Tuning a minibinder against FliJ

The target is the flagellar FliJ protein from a Gammaproteobacteria bacterium: MNTSDRFKPVLKVAENREASAARKFGKSRKQQHEEEAKLKDLRNYHAEYLARFNQSASVGISASQLREYQAFIKKLETAIYEQEEVVRQSQQNTSEHKQKWTQKHIRTQSMDKAMGRIVATEQKQRDVQEQKMSDEIAQRISRSTH

The starting minibinder is: MSRRERLRRIWEVLKRTGFPDADLALFFAVASKSGKSMAELFRVASSLTPEEREILRSDPERAERLVRRLLR

The two are predicted to dock like this:
Amino acid sequence: MNTSDRFKPVLKVAENREASAARKFGKSRKQQHEEEAKLKDLRNYHAEYLARFNQSASVGISASQLREYQAFIKKLETAIYEQEEVVRQSQQNTSEHKQKWTQKHIRTQSMDKAMGRIVATEQKQRDVQEQKMSDEIAQRISRSTH
Amino acid sequence: MSRRERLRRIWEVLKRTGFPDADLALFFAVASKSGKSMAELFRVASSLTPEEREILRSDPERAERLVRRLLR
Repeated sequence: MNTSDRFKPVLKVAENREASAARKFGKSRKQQHEEEAKLKDLRNYHAEYLARFNQSASVGISASQLREYQAFIKKLETAIYEQEEVVRQSQQNTSEHKQKWTQKHIRTQSMDKAMGRIVATEQKQRDVQEQKMSDEIAQRISRSTH
Repeated sequence: MSRRERLRRIWEVLKRTGFPDADLALFFAVASKSGKSMAELFRVASSLTPEEREILRSDPERAERLVRRLLR
């Protein structure tokens, strides 16, 4: 068993670990984008509602309607605050998975380079032996024909 | 367009937070694009039946269809 054969299982394990980390990173990024989209849509809704409230107030609304609008607006702001925290947590989670994947990627890349050098060295050894045998045969032919 | 996607995203946050007037929130989210006056929207909202309120709370797609029918 040559040296490159001994490294193949280790490289395969590293490749599998990198693939698993990449999948987890991709999943976390998708979840983050989903939560960010929710926040954007909620902020737009709040702005639209607030604009309509201001228009109604300038035309005249009852005190009861004013209180209902203000209470509703405050509830929306609370929901936005909670969604902002969800987004922050999802961003942190993505960052952690990216860091883990990056560490696995660097390890796999280093092992790929080491394997490539082992294989290249093994090929050079074979080429040197093949050249020596070819030269030896040519010299025998030259002596026996002269 | 992603209008249905926008409405569903708003709904998911309102549902997660236990928003007490989610039926009214979804009504206004759909109705805001109707061009109707705020007075007309309040009048329609104040006459919603219990069945209509349940539809508004249950499914954004059905909620959108209901509001469009109510504001014709």

All structures and effects described here are predictions from a model, and none has been checked by experiment.

What happens to affinity when the binder takes methionine in place of Arg6 and tyrosine in place of Phe19? In the starting sequence, our working design for now, Arg6 rests against the target's Asp41 and forms a salt bridge with Glu48. Phe19, in a loop, lies against the target's Phe72, Lys75 and Leu76.

Prediction: Affinity falls sharply, and the model finds no convincing bound arrangement. Methionine cannot form the salt bridge, and tyrosine brings a polar hydroxyl into a largely greasy patch. Either could be responsible.

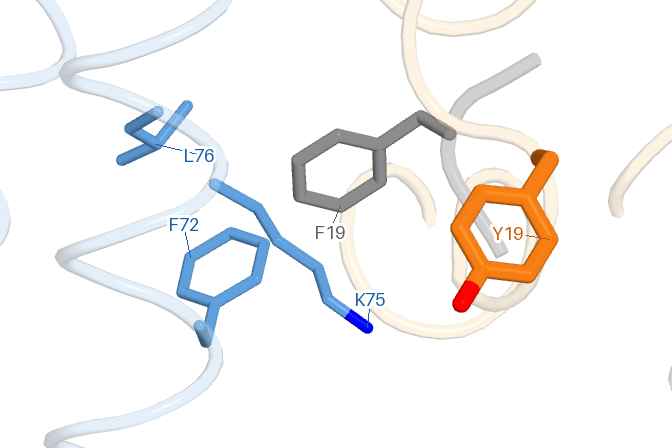
Tyrosine in place of Phe19 near the target's Phe72, Lys75 and Leu76, with the old side chain gray, the new one orange and target residues blue. Throughout, dashed lines are the polar contacts of just the one model drawn; the text counts only contacts that most of the models share.

What consequence do phenylalanine in place of Arg16 and serine in place of Ala29 have for binding? The binder's Arg16 hydrogen bonds to the target's Gln83, and Ala29 sits against the target's Tyr45.

Prediction: Binding becomes much weaker, with no reliable placement on the target. Phenylalanine's side chain cannot keep the hydrogen bond, and serine may be too polar for a spot beside an aromatic ring.

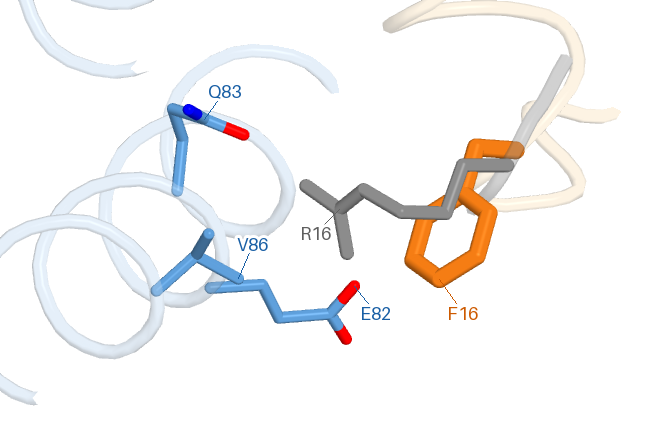
Phenylalanine in place of Arg16, overlaid on the earlier pose near the target's Glu82, Gln83 and Val86.

Consider asparagine in place of Leu14, which only grazes the target's Leu76, and methionine in place of Phe42, which leans on the target's Tyr69. Do they raise, lower or preserve binding?

Prediction: They lower it greatly, leaving no trustworthy complex. Methionine gives up a contact between aromatic rings, while a polar residue at 14 might unsettle the binder's own hydrophobic packing.

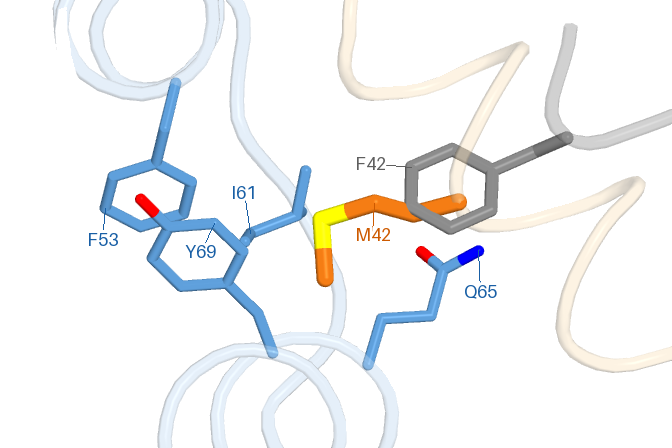
Methionine in place of Phe42, with the target's Phe53, Ile61, Gln65 and Tyr69.

Compare the working design with one carrying leucine in place of Arg6 and tryptophan in place of Phe28. Arg6 pairs with the target's Glu48, and Phe28 touches the target's Tyr49. Which is predicted to bind more tightly?

Prediction: The working design, by a wide margin. The variant has no clear docking position. The charge at 6 is gone again, and tryptophan may be too bulky for the space at 28.

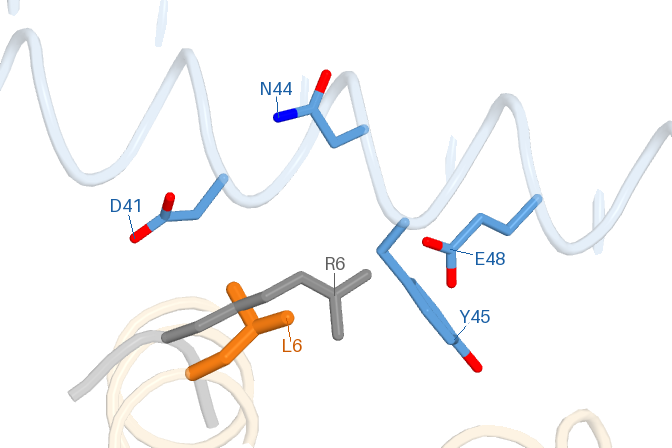
Leucine in place of Arg6, with the target's Asp41, Asn44, Tyr45 and Glu48.

Do lysine in place of Arg6 and serine in place of Glu12 reduce binding? Arg6 meets the target's Asp41 and Glu48, while Glu12 lies along the target's Lys38 and forms a salt bridge with it.

Prediction: Yes, they reduce it, and the bound geometry becomes uncertain. The drop is less severe than with the uncharged replacements at 6, perhaps because lysine stays positive. Its shorter reach or the missing acid at 12 could explain the loss.

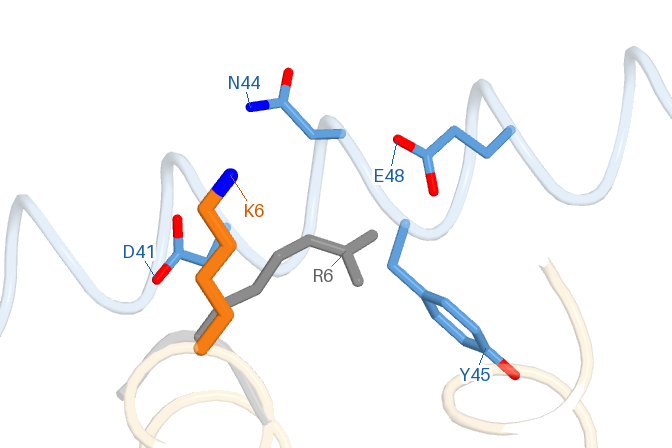
Lysine in place of Arg6, with the target's Asp41, Asn44, Tyr45 and Glu48.

How would binding shift with methionine in place of Leu26 and alanine in place of Arg65? Neither binder residue, in the second and fifth helices respectively, makes lasting contact with the target.

Prediction: It would probably strengthen a great deal. Both swaps are carried forward into the working design. The new residues also stay off the target, although the binder's Phe19 now reaches the target's Ala79. That hardly explains so large a gain, which may come from how the binder holds its own shape.

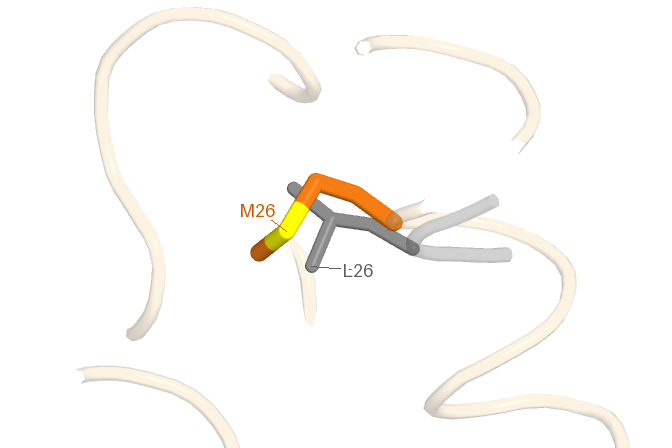
Methionine in place of Leu26, with no target residue near enough to draw.

What happens to affinity with glutamate in place of Lys15 and arginine in place of Ser46? Neither of these binder positions touches the target consistently.

Prediction: Affinity holds about steady, so the swaps are not kept. Glu15 stays clear of the target, Arg46 forms a salt bridge with the target's Glu68, and the binder's Leu24 settles against the target's Phe72. A salt bridge at the rim may add little because water competes for both charges.

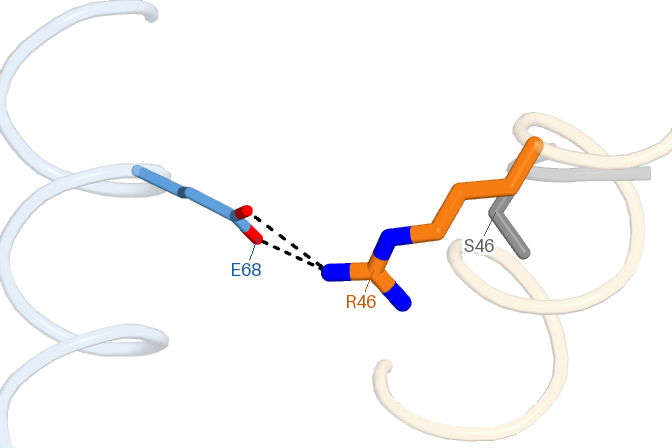
Arginine in place of Ser46, with the target's Glu68.

What consequence do valine in place of Leu24 and glutamate in place of Ala39 have? Leu24 only brushes the target's Tyr45 and Phe72, and Ala39 has no regular partner on the target.

Prediction: Essentially none; binding is about the same, and the working design stays. Val24 loses the faint contacts, and Glu39 just skims the target's Gln65. Both positions seem peripheral enough to tolerate these changes.

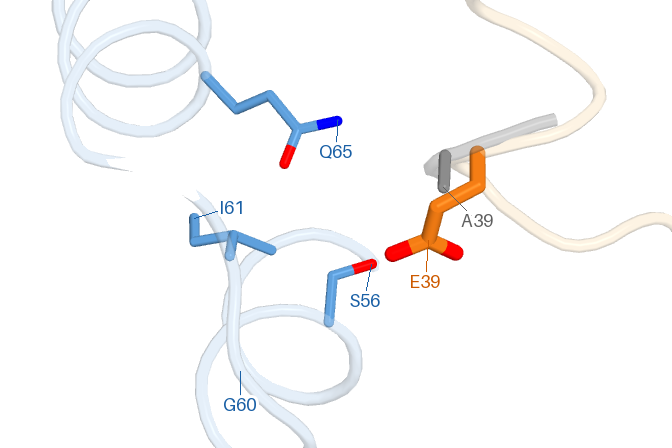
Glutamate in place of Ala39, with the target's Ser56, Gly60, Ile61 and Gln65.

Consider aspartate in place of Glu12 and isoleucine in place of Asp21. Glu12 pairs with the target's Lys38, though it also sits near the like-charged Glu34, and Asp21 pairs with the target's Lys75. Do the swaps raise, lower or preserve binding?

Prediction: They lower it steeply, and no dependable complex emerges. Isoleucine removes the charge facing Lys75, and aspartate may be too short to serve Lys38 as glutamate does.

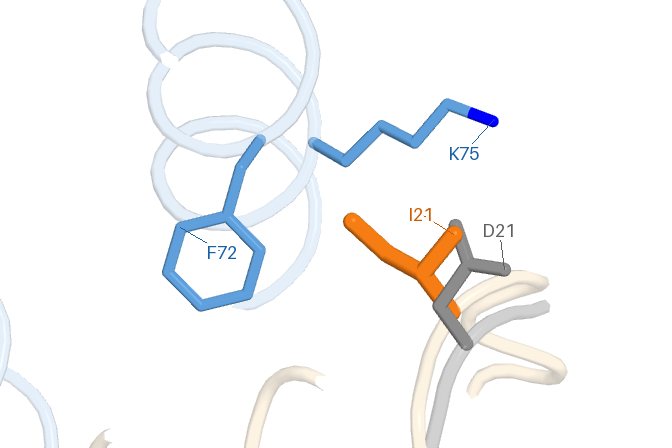
Isoleucine in place of Asp21, with the target's Phe72 and Lys75.

Which is expected to bind more tightly, the working design or one with arginine in place of Glu5 and arginine in place of Ala25? Glu5 scarcely meets the target's Asp41. Ala25 tucks against the target's Phe72 and shares a backbone hydrogen bond with its Tyr45.

Prediction: The working design, by far. The model cannot place the variant with confidence. Position 25 is the likelier problem, since a long, charged side chain is a poor match for a snug spot beside aromatic rings.

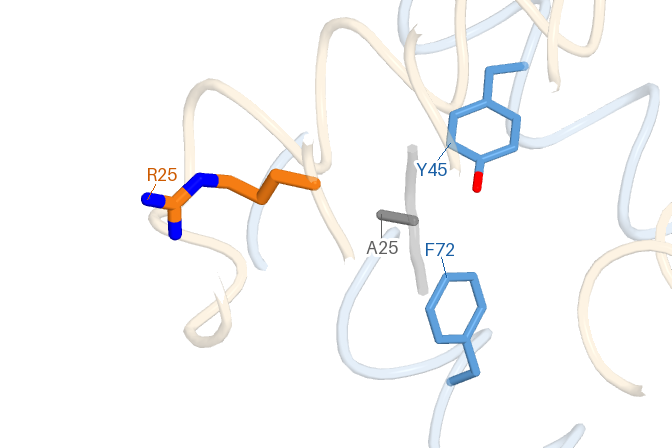
Arginine in place of Ala25, overlaid on the earlier pose near the target's Tyr45 and Phe72.

Do leucine in place of Phe19 and serine in place of Ala39 reduce binding? Phe19 covers the target's Phe72, Lys75, Leu76 and Ala79, whereas Ala39 makes no stable contact.

Prediction: Yes, heavily, and the binder has no well-defined seat. Since position 39 tolerated glutamate, suspicion falls on 19. Leucine is hydrophobic, but may lack the broad, flat surface that fills this patch.

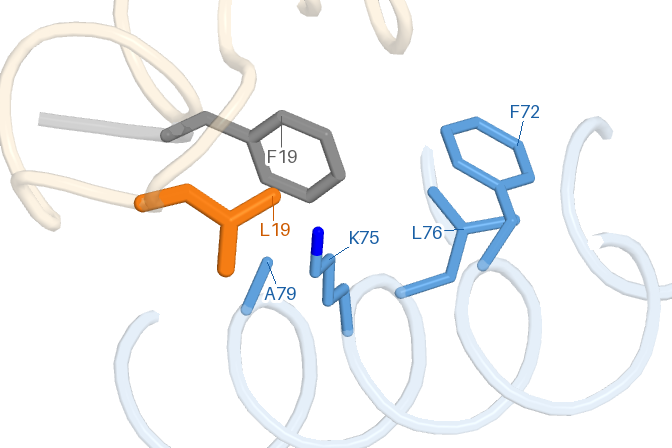
Leucine in place of Phe19, with the target's Phe72, Lys75, Leu76 and Ala79.

How would binding shift with glutamate in place of Arg8 and valine in place of Ala25? In the working design, Arg8 forms a salt bridge with the target's Glu34, and Ala25 sits by the target's Tyr45 and Phe72.

Prediction: It would likely weaken a lot. Glu8 loses contact with the target. Val25 keeps the backbone hydrogen bond and presses on both rings, and the binder's Arg9 gains packing against the target's Asp41. The added contacts do not mean a better fit: valine may crowd the site, and the charge reversal near Glu34 may be costly.

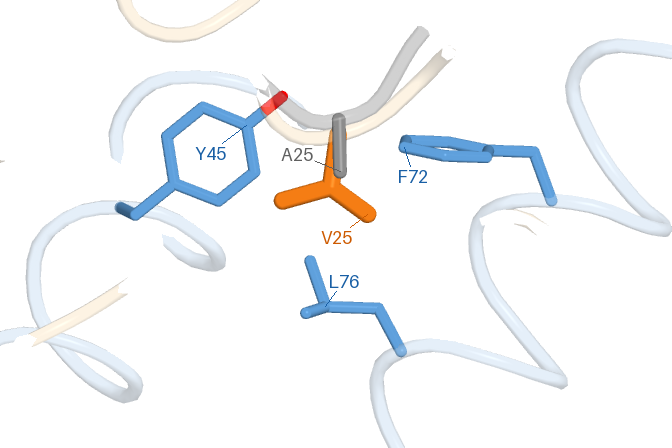
Valine in place of Ala25, with the target's Tyr45, Phe72 and Leu76.

What happens to affinity with tyrosine in place of Arg9 and asparagine in place of Gly35? Arg9 forms salt bridges with the target's Glu34 and Asp41 and lies across Ala37 and Lys38. The binder's Gly35, in a loop, just brushes the target's Arg52.

Prediction: Affinity falls a long way, with no credible bound structure. Tyrosine cannot supply the positive charge that suits those acids, which seems the more likely cause, though the loop swap is not ruled out.

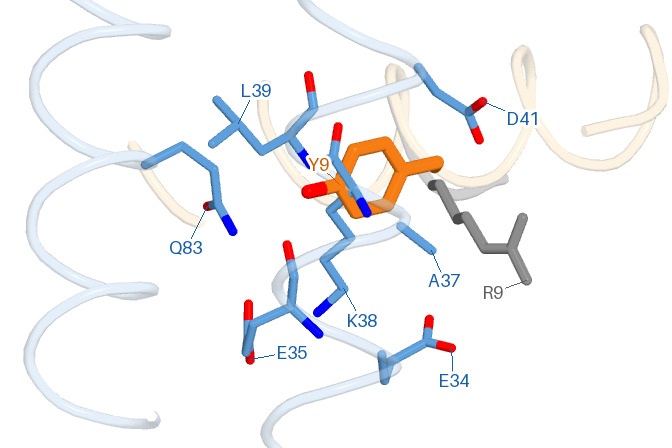
Tyrosine in place of Arg9, overlaid on the earlier pose near the target's Glu34, Ala37, Lys38 and Asp41.

What consequence do leucine in place of Ala25 and tyrosine in place of Phe28 have? On the target, Ala25 meets Tyr45 and Phe72, and Phe28 meets Tyr49.

Prediction: Binding becomes far weaker, and the docking is unresolved. Both swaps add bulk to the same face of the binder's second helix, which may hold it away from the target's aromatic rings.

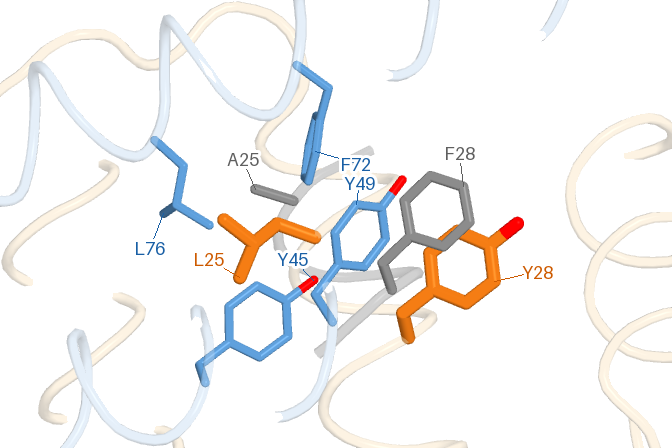
Leucine in place of Ala25 and tyrosine in place of Phe28, with the target's Tyr45, Tyr49, Phe72 and Leu76.

Consider phenylalanine in place of Arg8 and lysine in place of Arg16, the binder's partners for the target's Glu34 and Gln83 respectively. Do they raise, lower or preserve binding?

Prediction: They lower it markedly, and the model settles on no firm arrangement. As with glutamate at 8, the salt bridge to Glu34 is no longer possible. Lysine may also reach Gln83 less well than arginine.

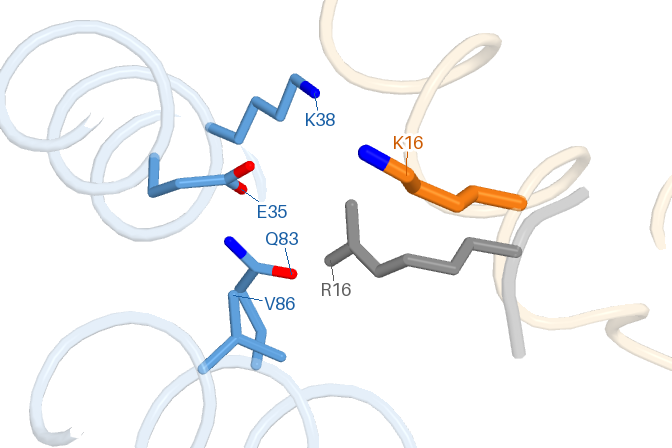
Lysine in place of Arg16, with the target's Glu35, Lys38, Gln83 and Val86.

Compare the working design with one carrying valine in place of Leu24 and methionine in place of Ala29. Leu24 lightly touches the target's Tyr45 and Phe72, while Ala29 sits directly against Tyr45. Which has the tighter predicted binding?

Prediction: The working design, and by a lot. The variant has no reliable bound position. Valine at 24 was tolerated earlier, which points to methionine at 29, probably too large for the gap beside Tyr45.

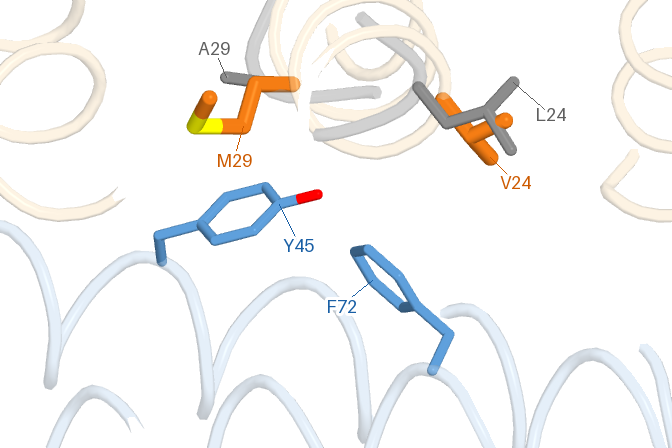
Methionine in place of Ala29 and valine in place of Leu24, with the target's Tyr45 and Phe72.

Do lysine in place of Arg9 and asparagine in place of Asp21 reduce binding? Arg9 spans the target's Glu34 and Asp41, and Asp21 pairs with the target's Lys75.

Prediction: Yes, drastically, with no convincing complex left. Both swaps look mild, but lysine lacks the broad charged tip that helps arginine engage separate acids, and asparagine has aspartate's shape without its charge. Either loss could matter.

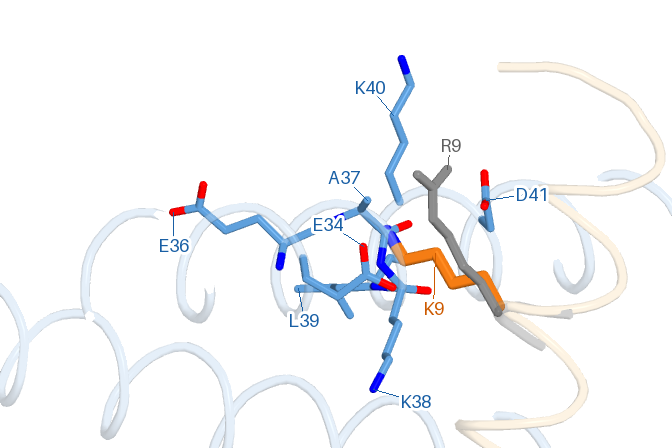
Lysine in place of Arg9, overlaid on the earlier pose near the target's Glu34, Ala37, Lys38 and Asp41.

How would binding shift with glutamate in place of Arg16 and phenylalanine in place of Leu24? Arg16 hydrogen bonds to the target's Gln83, and Leu24 is only in glancing contact with the target's Tyr45 and Phe72.

Prediction: It would likely weaken. Glu16 trades Gln83 for a salt bridge with the target's Lys38, and Phe24 rests on the target's Phe72. Some packing is gained elsewhere, but the binder's Arg6 no longer lies against the target's Asp41, nor Arg9 against Ala37 and Lys38. The new pairing may draw the first helix out of its preferred position.

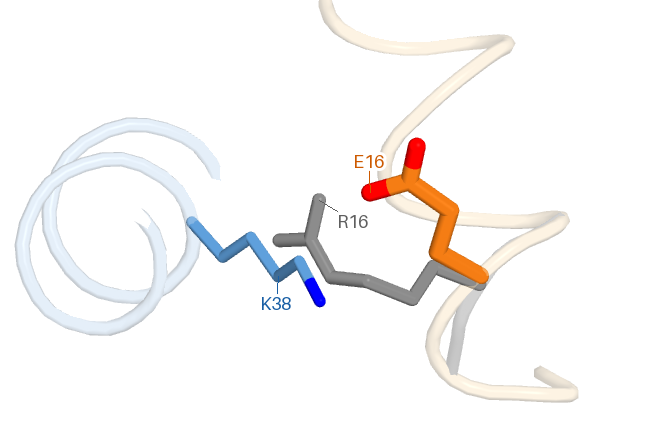
Glutamate in place of Arg16 beside the target's Lys38, with the old binder overlaid on the new pose.

What happens to affinity with leucine in place of Phe28 and aspartate in place of Gly35? Phe28 rests on the target's Tyr49, and Gly35 is at the fringe of the target's Arg52.

Prediction: Affinity rises, and both swaps join the working design. Leu28 touches the target's Tyr45 and Phe72 as well as Tyr49, while Asp35 still only grazes Arg52. The binder's Val13 gains contact with the target's Leu42, Leu24 with Phe72, and Ala31 forms a backbone hydrogen bond with Arg52. Some contacts go, including a salt bridge from the binder's Lys33 to the target's Glu48.

The smaller leucine may let the helix nestle closer, consistent with the poor showing of designs with tryptophan or tyrosine there. Aspartate's charge near Arg52 could help too, so neither swap gets sole credit.

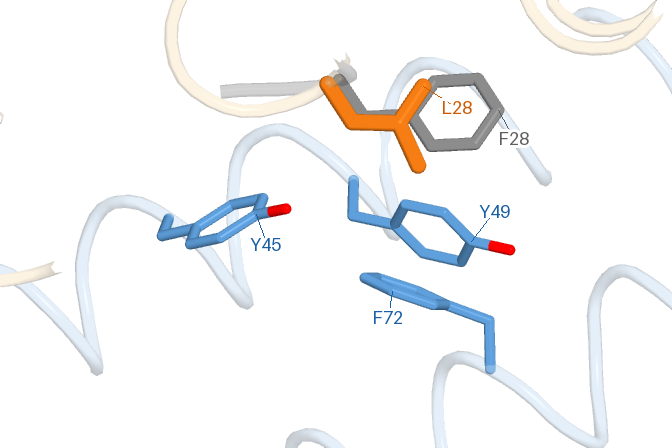
Leucine in place of Phe28, with the target's Tyr45, Tyr49 and Phe72.

This is the best design overall, carrying Met26, Leu28, Asp35 and Ala65. It is predicted to bind far better than the starting design, with a confidently modelled interface.

Its sequence is: MSRRERLRRIWEVLKRTGFPDADLAMFLAVASKSDKSMAELFRVASSLTPEEREILRSDPERAEALVRRLLR

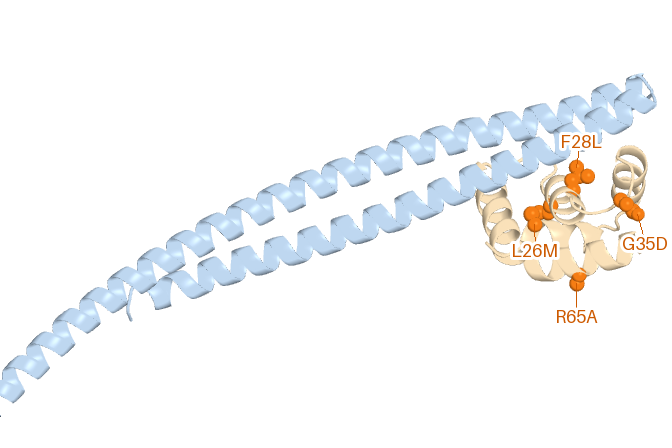
The final complex, with the target pale blue, the binder pale orange and the side chains that differ from the start as orange spheres.

So what does FliJ want from a binder? Because the swaps came in pairs, lessons about single positions are inferences. The predictions favor a closely fitted hydrophobic center: alanines at binder positions 25 and 29 and leucine at 28, against the target's Tyr45, Tyr49 and Phe72. They favor phenylalanine at 19 for the patch from Phe72 to Ala79, with the binder's Met38 and Phe42 covering the target's Tyr49 and Tyr69. Backbone hydrogen bonds around the binder's second helix and the following loop hold the target's Arg52.

Around that center, the predictions favor matched polar partners: arginines at binder positions 6, 8 and 9 for the target's Glu48, Glu34 and Asp41, arginine at 16 for Gln83, glutamate at 12 for Lys38, and aspartate at 21 for Lys75. They argue against extra bulk at 25, 28 and 29, against removing those charges, and against assuming that lysine can stand in for arginine. They also favor exploring beyond the interface, since the largest predicted gain comes from the swaps at 26 and 65, neither of which makes lasting contact with the target.